The surface that this nanobody covered on its target, a YdeI/OmpD-associated family protein from Flavobacterium, was almost entirely helical. It offered a patch of nonpolar side chains, including a phenylalanine, an isoleucine and a valine, along with charged glutamates and lysines and the C-terminal end of the chain.

Target sequence: MIHLAPDESTYGMPISEEFQEVLASDPEGSDWFHQLTPGKQRSLLHVINKIKSSQLKIQRSFVILEHLKRQQGKLDYQILNQDIKAFNEKMSL

Starting nanobody: QVQLQESGGGLVQPGGSLRLSCAASGRSSSSLSEGWFRQAPGKGREFVASIEIIRGPTDYTDSVKGRFTISRDNAKNTMYLQMNNLKPEDTATYYCARSLRLGLVRDPEKYDHWGQGTQVTVSS

Folding the sequences together gives this model.
Amino acid sequence: MIHLAPDESTYGMPISEEFQEVLASDPEGSDWFHQLTPGKQRSLLHVINKIKSSQLKIQRSFVILEHLKRQQGKLDYQILNQDIKAFNEKMSL
Amino acid sequence: QVQLQESGGGLVQPGGSLRLSCAASGRSSSSLSEGWFRQAPGKGREFVASIEIIRGPTDYTDSVKGRFTISRDNAKNTMYLQMNNLKPEDTATYYCARSLRLGLVRDPEKYDHWGQGTQVTVSS
């Protein structure tokens, strides 16, 4: 039987399959994410978990990891929100 | 910023095979899709193949289906195009490209970064 539920044990809350796949594809981004405090990890997981669309979860996960790489591990929600907006605007063109 | 470099082009006889590589360097190695395009003299860039990096579905233009295979090695951040049963009509400069778009994208204007190109010549 395949286990379909998100894994809750590692972070104290669920991690989506989409974010797990993006982390697996991006070792540098994954290293930065895992160096965050548990609270910051959970706040980013919440941002992704609120999304219903699988495709949008993948895109948002990608933007989050690119943000962490650009910011050298410093999570800054003002800049992250700007990065999300810029990404979305680029996709609408 | 990303720099892409193709390699593996050359002169080959009809029916032969080549394997193209596209290596990425620089900090931003992440993209959501990659593709191969080709351009013969006097023509526009033609879509050849694409791959979604995260989940792996592939797409091919009809004229190369069954002969060409796109693949990716995420550990090496390198994309490949295996080209079998080559025909004179495959002669072109081949370019790799990367896109921030998720999906199988055929439109070259949707690709954000491009390589310099490698020549493939199929001739007796």

Numbering is sequential along each chain and follows no antibody scheme. All three binding loops of the nanobody met the target: CDR1 lay against F62, E66 and K69, CDR2 around E18, E21, V22 and I58, and CDR3 reached from Q55 across F62 to K90 and M91. Each substitution was made in the working design, meaning the best one so far, and judged against it. All structures and binding effects described here came from computation rather than experiment.

## Design 1: S30N

S30N, in CDR1, was predicted to bind far more weakly. The serine had rested against target F62 and hydrogen-bonded to E66 and K69. Asparagine can also form hydrogen bonds, but its larger amide may not have fitted a site suited to a small hydroxyl. The variant could not be placed reliably, so its own contacts were unknown.

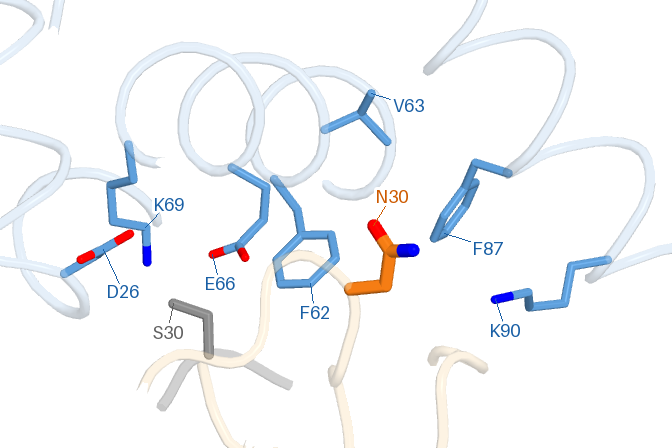
S30N laid onto the working design's pose, with the old side chain in gray, the new one in orange and target residues, including F62, E66 and K69, in blue. In every panel, a dashed line is a polar contact in that particular model; the discussion ignores those that don't recur across predictions.

## Design 2: L32I

With L32I in CDR1, the modelled interface deteriorated sharply. Isoleucine kept the leucine's contact with target F62 and added Q59, while binder I54 also reached F62. However, binder S30 lost its hydrogen bond to E66, and binder R55 no longer lay against E21 and I58. Moving the side chain's branch closer to the backbone may have shifted how the loops sat.

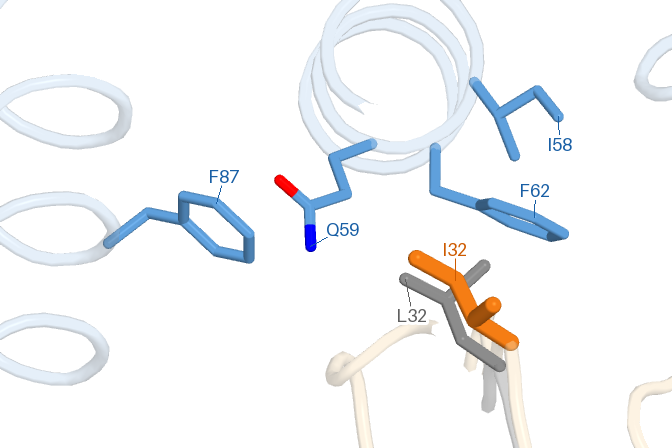
L32I with target I58, Q59, F62 and F87.

## Design 3: L100W

The CDR3 substitution L100W was predicted to destabilize the complex severely. Leucine had nestled against target F62 and K90, whereas no dependable binding geometry emerged with tryptophan. Its double ring was probably too bulky for that space.

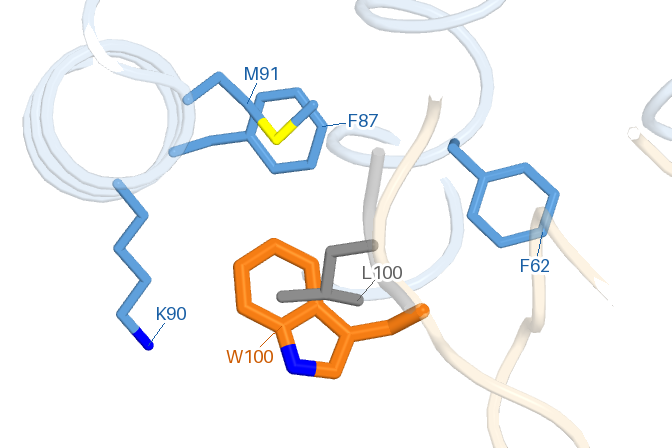
L100W beside target F62, F87, K90 and M91.

## Design 4: R101L

Predicted binding was much weaker with R101L, also in CDR3. The arginine had hydrogen-bonded to the backbone of target K90 and M91 and leaned on M91. A leucine side chain cannot donate such bonds, a plausible reason for the loss, although the variant's position on the target was uncertain.

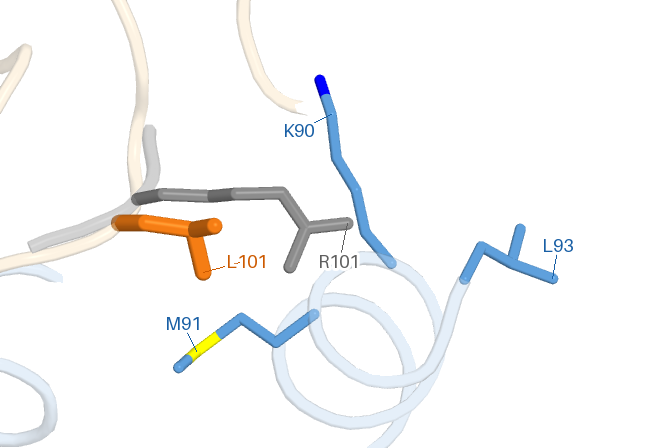
R101L near target K90, M91 and L93.

## Design 5: R27Q

R27Q, in CDR1, had a large negative predicted effect. The arginine had only grazed target E28 and K69, yet the glutamine variant found no reliable placement. Losing a positive charge near E28 may have mattered, but such light contacts did not explain the size of the change.

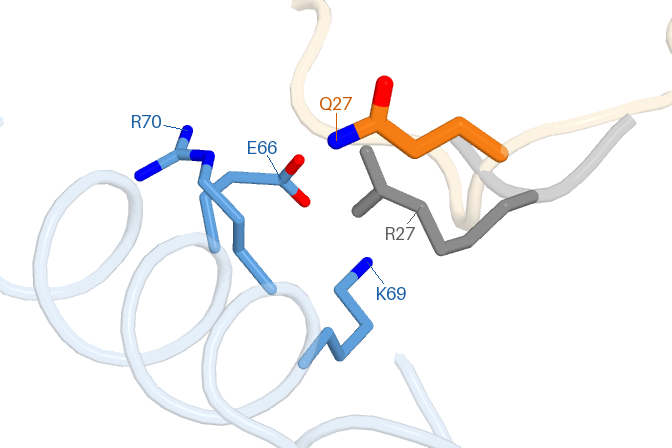
R27Q superimposed on the working design's pose, with target E66, K69 and R70.

## Design 6: I54L

The design carrying I54L in CDR2 was predicted to bind much more weakly. Isoleucine had sat against target E21 and V22, and with leucine the arrangement of the complex became uncertain. The two residues are the same size, which suggested that shape mattered here: isoleucine branches at its beta carbon, leucine one carbon farther out.

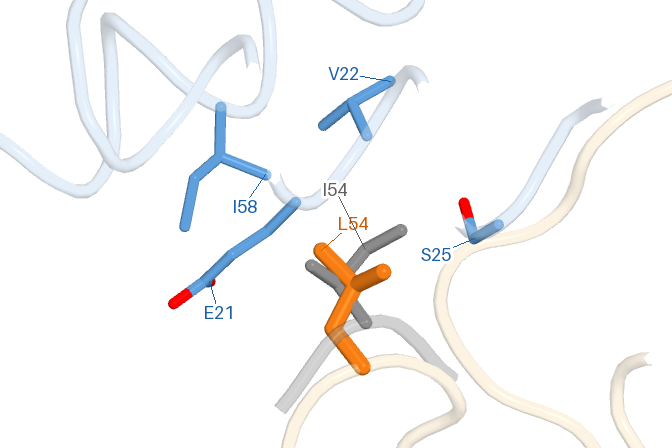
I54L with target E21, V22, S25 and I58.

## Design 7: I54V

The design carrying I54V at the same position was predicted to bind more tightly. Valine preserved the contacts with target E21 and V22, so no new interaction accounted for the gain. It retains the beta branch that leucine lacks and is one carbon smaller, which may have let it settle more comfortably against the helix. This became the working design.

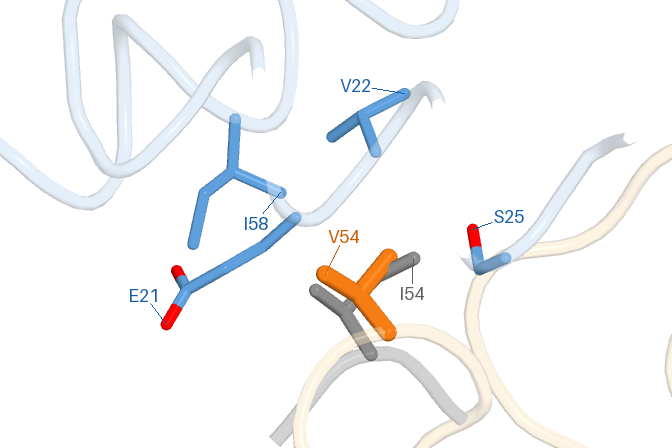
I54V with target E21, V22, S25 and I58.

## Design 8: V105S

V105S, in CDR3, left predicted binding essentially unchanged. Neither valine nor serine made lasting contact with the target, which probably explained why exchanging a nonpolar side chain for a polar one mattered so little. The working design kept valine.

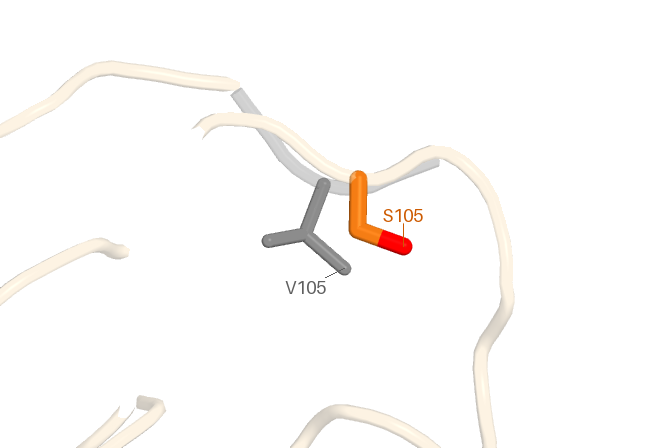
V105S, with no target residue close enough to be drawn.

## Design 9: R101M

With R101M, predicted binding was weaker. In the working design, this CDR3 arginine lay against target M91 and hydrogen-bonded to the backbone of M91 and L93, whereas methionine only brushed M91. Together with R101L, this suggested that a nonpolar chain, even a long and flexible one, could not replace arginine's hydrogen-bonding tip.

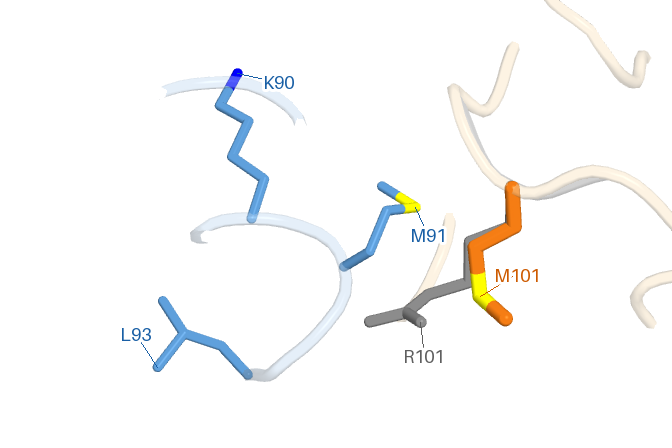
R101M near target K90, M91 and L93.

## Design 10: L102V

The modelled interface deteriorated greatly with L102V in CDR3. Leucine had pressed against target Q55 and I58, while valine met Q55 and Q59. The shorter side chain apparently could not reach I58, trading a hydrophobic partner for a polar one.

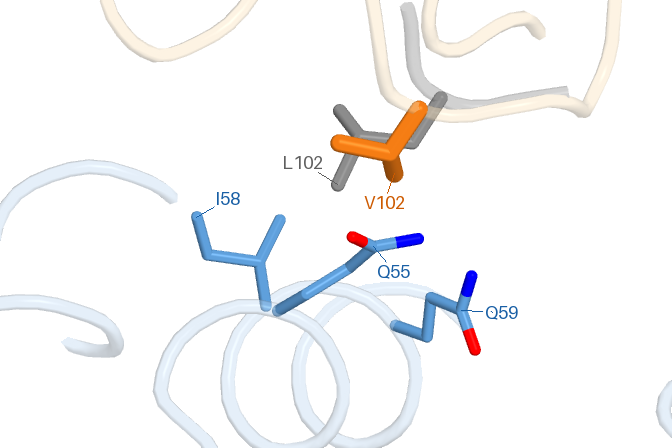
L102V beside target Q55, I58 and Q59.

## Design 11: D112E

D112E, near the end of CDR3, was predicted to destabilize the complex strongly. The aspartate had formed a salt bridge with target K90, and the glutamate variant had no trustworthy placement. Since the charge stayed the same, the extra methylene may have misaligned the salt bridge or disturbed the loop.

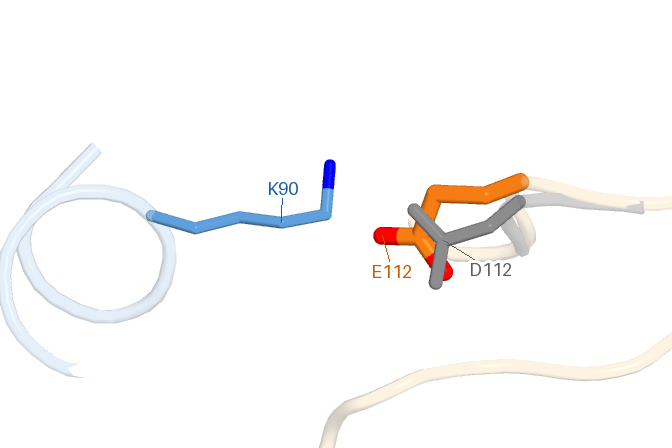
D112E laid onto the working design's pose, with target K90.

## Design 12: L100I

The predicted effect of L100I in CDR3 was about neutral. Isoleucine retained the contacts with target F62 and K90 and added F87 and M91, but binder R101 lost its hydrogen bond to the M91 backbone. The gains and the loss may have cancelled out, and the substitution was not carried forward.

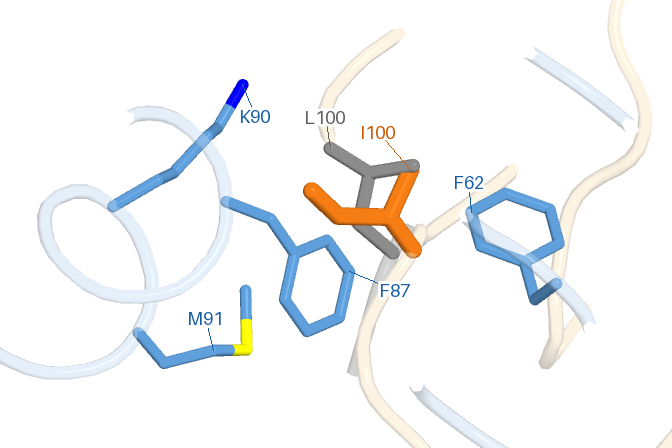
L100I among target F62, F87, K90 and M91.

## Design 13: S31E

S31E, in CDR1, made predicted binding far weaker. The serine had only skimmed target F62, and the variant could not be positioned with confidence, so the contacts offered little explanation. One possibility is that a longer, charged side chain was poorly tolerated beside the aromatic ring.

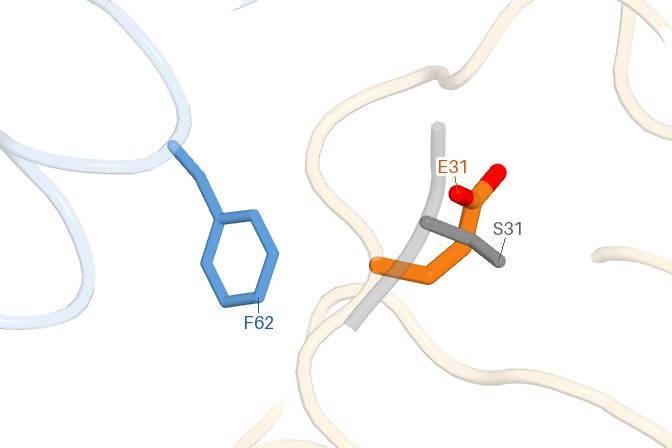
S31E next to target F62.

## Design 14: R55N

With R55N in CDR2, the nanobody was predicted to bind much more weakly. Arginine had formed salt bridges with target E18 and E21 while lying against E21 and I58. Asparagine, short and neutral, kept only a glancing contact with E21, probably lacking both the reach and the charge for this acidic site.

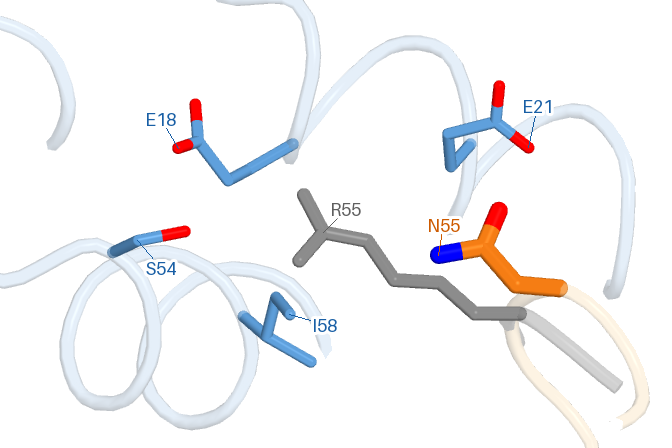
R55N with target E18, E21, S54 and I58.

## Design 15: R55Q

R55Q had a negative predicted effect, though a smaller one than R55N. Glutamine hydrogen-bonded to target E21 and still rested on I58, but the salt bridges were gone. The comparison suggested that length preserved part of arginine's contribution and that positive charge supplied more.

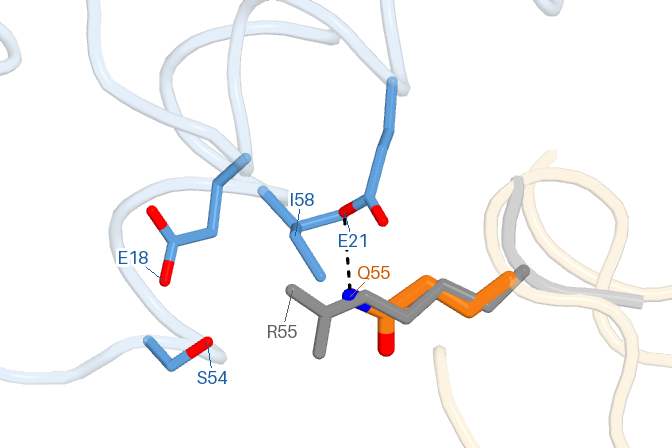
R55Q with target E18, E21, S54 and I58.

## Design 16: L32I

L32I, now made in the working design containing V54, again gave far weaker predicted binding. As before, isoleucine touched target Q59 as well as F62, and binder residue 54 reached F62. Binder S30 gained a backbone hydrogen bond to E66, but in CDR3, L100 lost contact with target F62 and L102 with I58. In both backgrounds, losses elsewhere seemed to outweigh the added contacts.

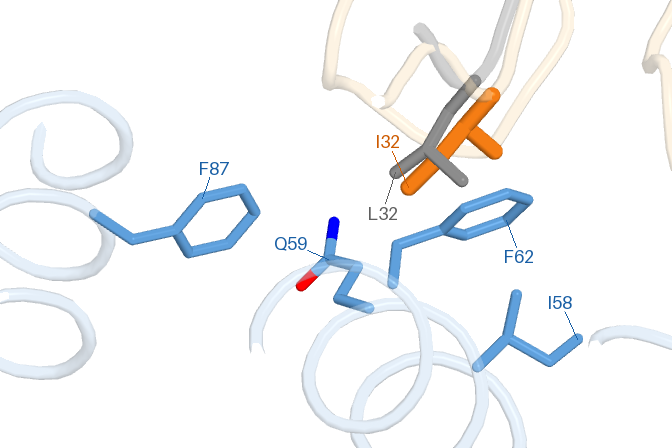
L32I beside target I58, Q59, F62 and F87.

## Design 17: I53V

The modelled interface improved with I53V in CDR2. Both isoleucine and valine made only faint contact with target S25, but over in CDR1, binder S30 gained a backbone hydrogen bond to target E66. The benefit may have been indirect, with the smaller side chain letting the loops settle differently. The substitution was kept.

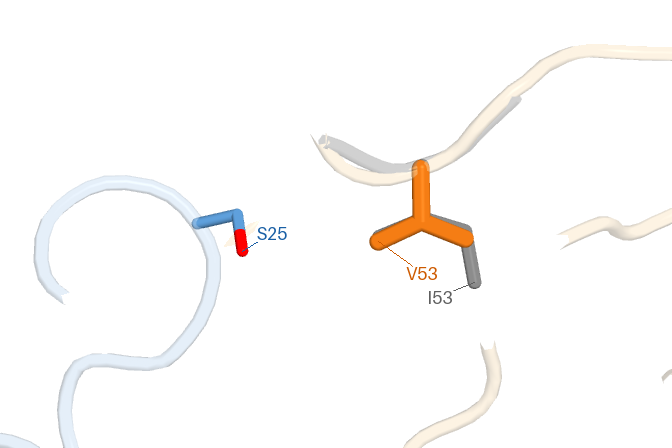
I53V near target S25.

## The resulting design

The best design overall was I53V+I54V, which was predicted to bind far more tightly than the starting nanobody.

Final sequence: QVQLQESGGGLVQPGGSLRLSCAASGRSSSSLSEGWFRQAPGKGREFVASIEVVRGPTDYTDSVKGRFTISRDNAKNTMYLQMNNLKPEDTATYYCARSLRLGLVRDPEKYDHWGQGTQVTVSS

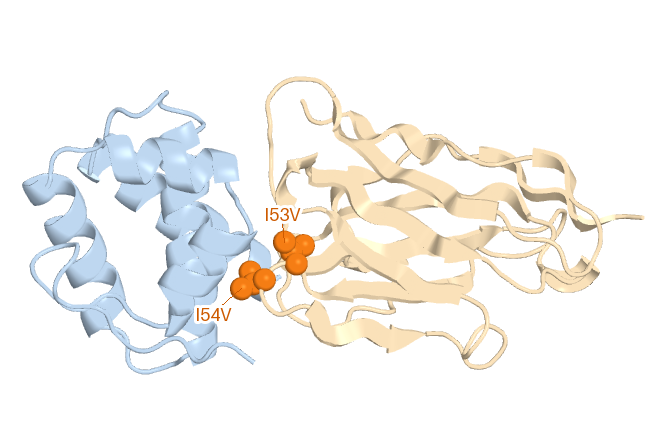
The whole final complex, with the target in pale blue, the binder in pale orange and the side chains changed by I53V+I54V as orange spheres.

Its interface was modelled with confidence. Binder S30, L32 and L100 gathered around target F62, while binder R55 and L102 covered I58 and V54 lay against E21 and V22. Salt bridges joined binder R55 to E21 and binder D112 to K90, and binder S30 hydrogen-bonded to E66. The nanobody's R27 and R101 bonded to the target backbone at K69 and M91, respectively, and its framework residue N74 rested on S25.

For target F62 and I58, the predictions favored nonpolar partners of a particular shape: leucine at binder positions 32 and 102, and leucine or isoleucine at 100, with small serines nearby at 30 and 31. Facing the helix that carries E21 and S25, they favored compact valines at 53 and 54. The preferred polar anchors were arginine at 27, 55 and 101 and aspartate at 112.

The predictions argued against the larger side chains tried at 30, 31 and 100, beta branching at 32 and 102, leucine at 54, a longer acid at 112, and neutral replacements for those arginines. On this surface, they favored matching each side chain's length and branching as closely as its charge.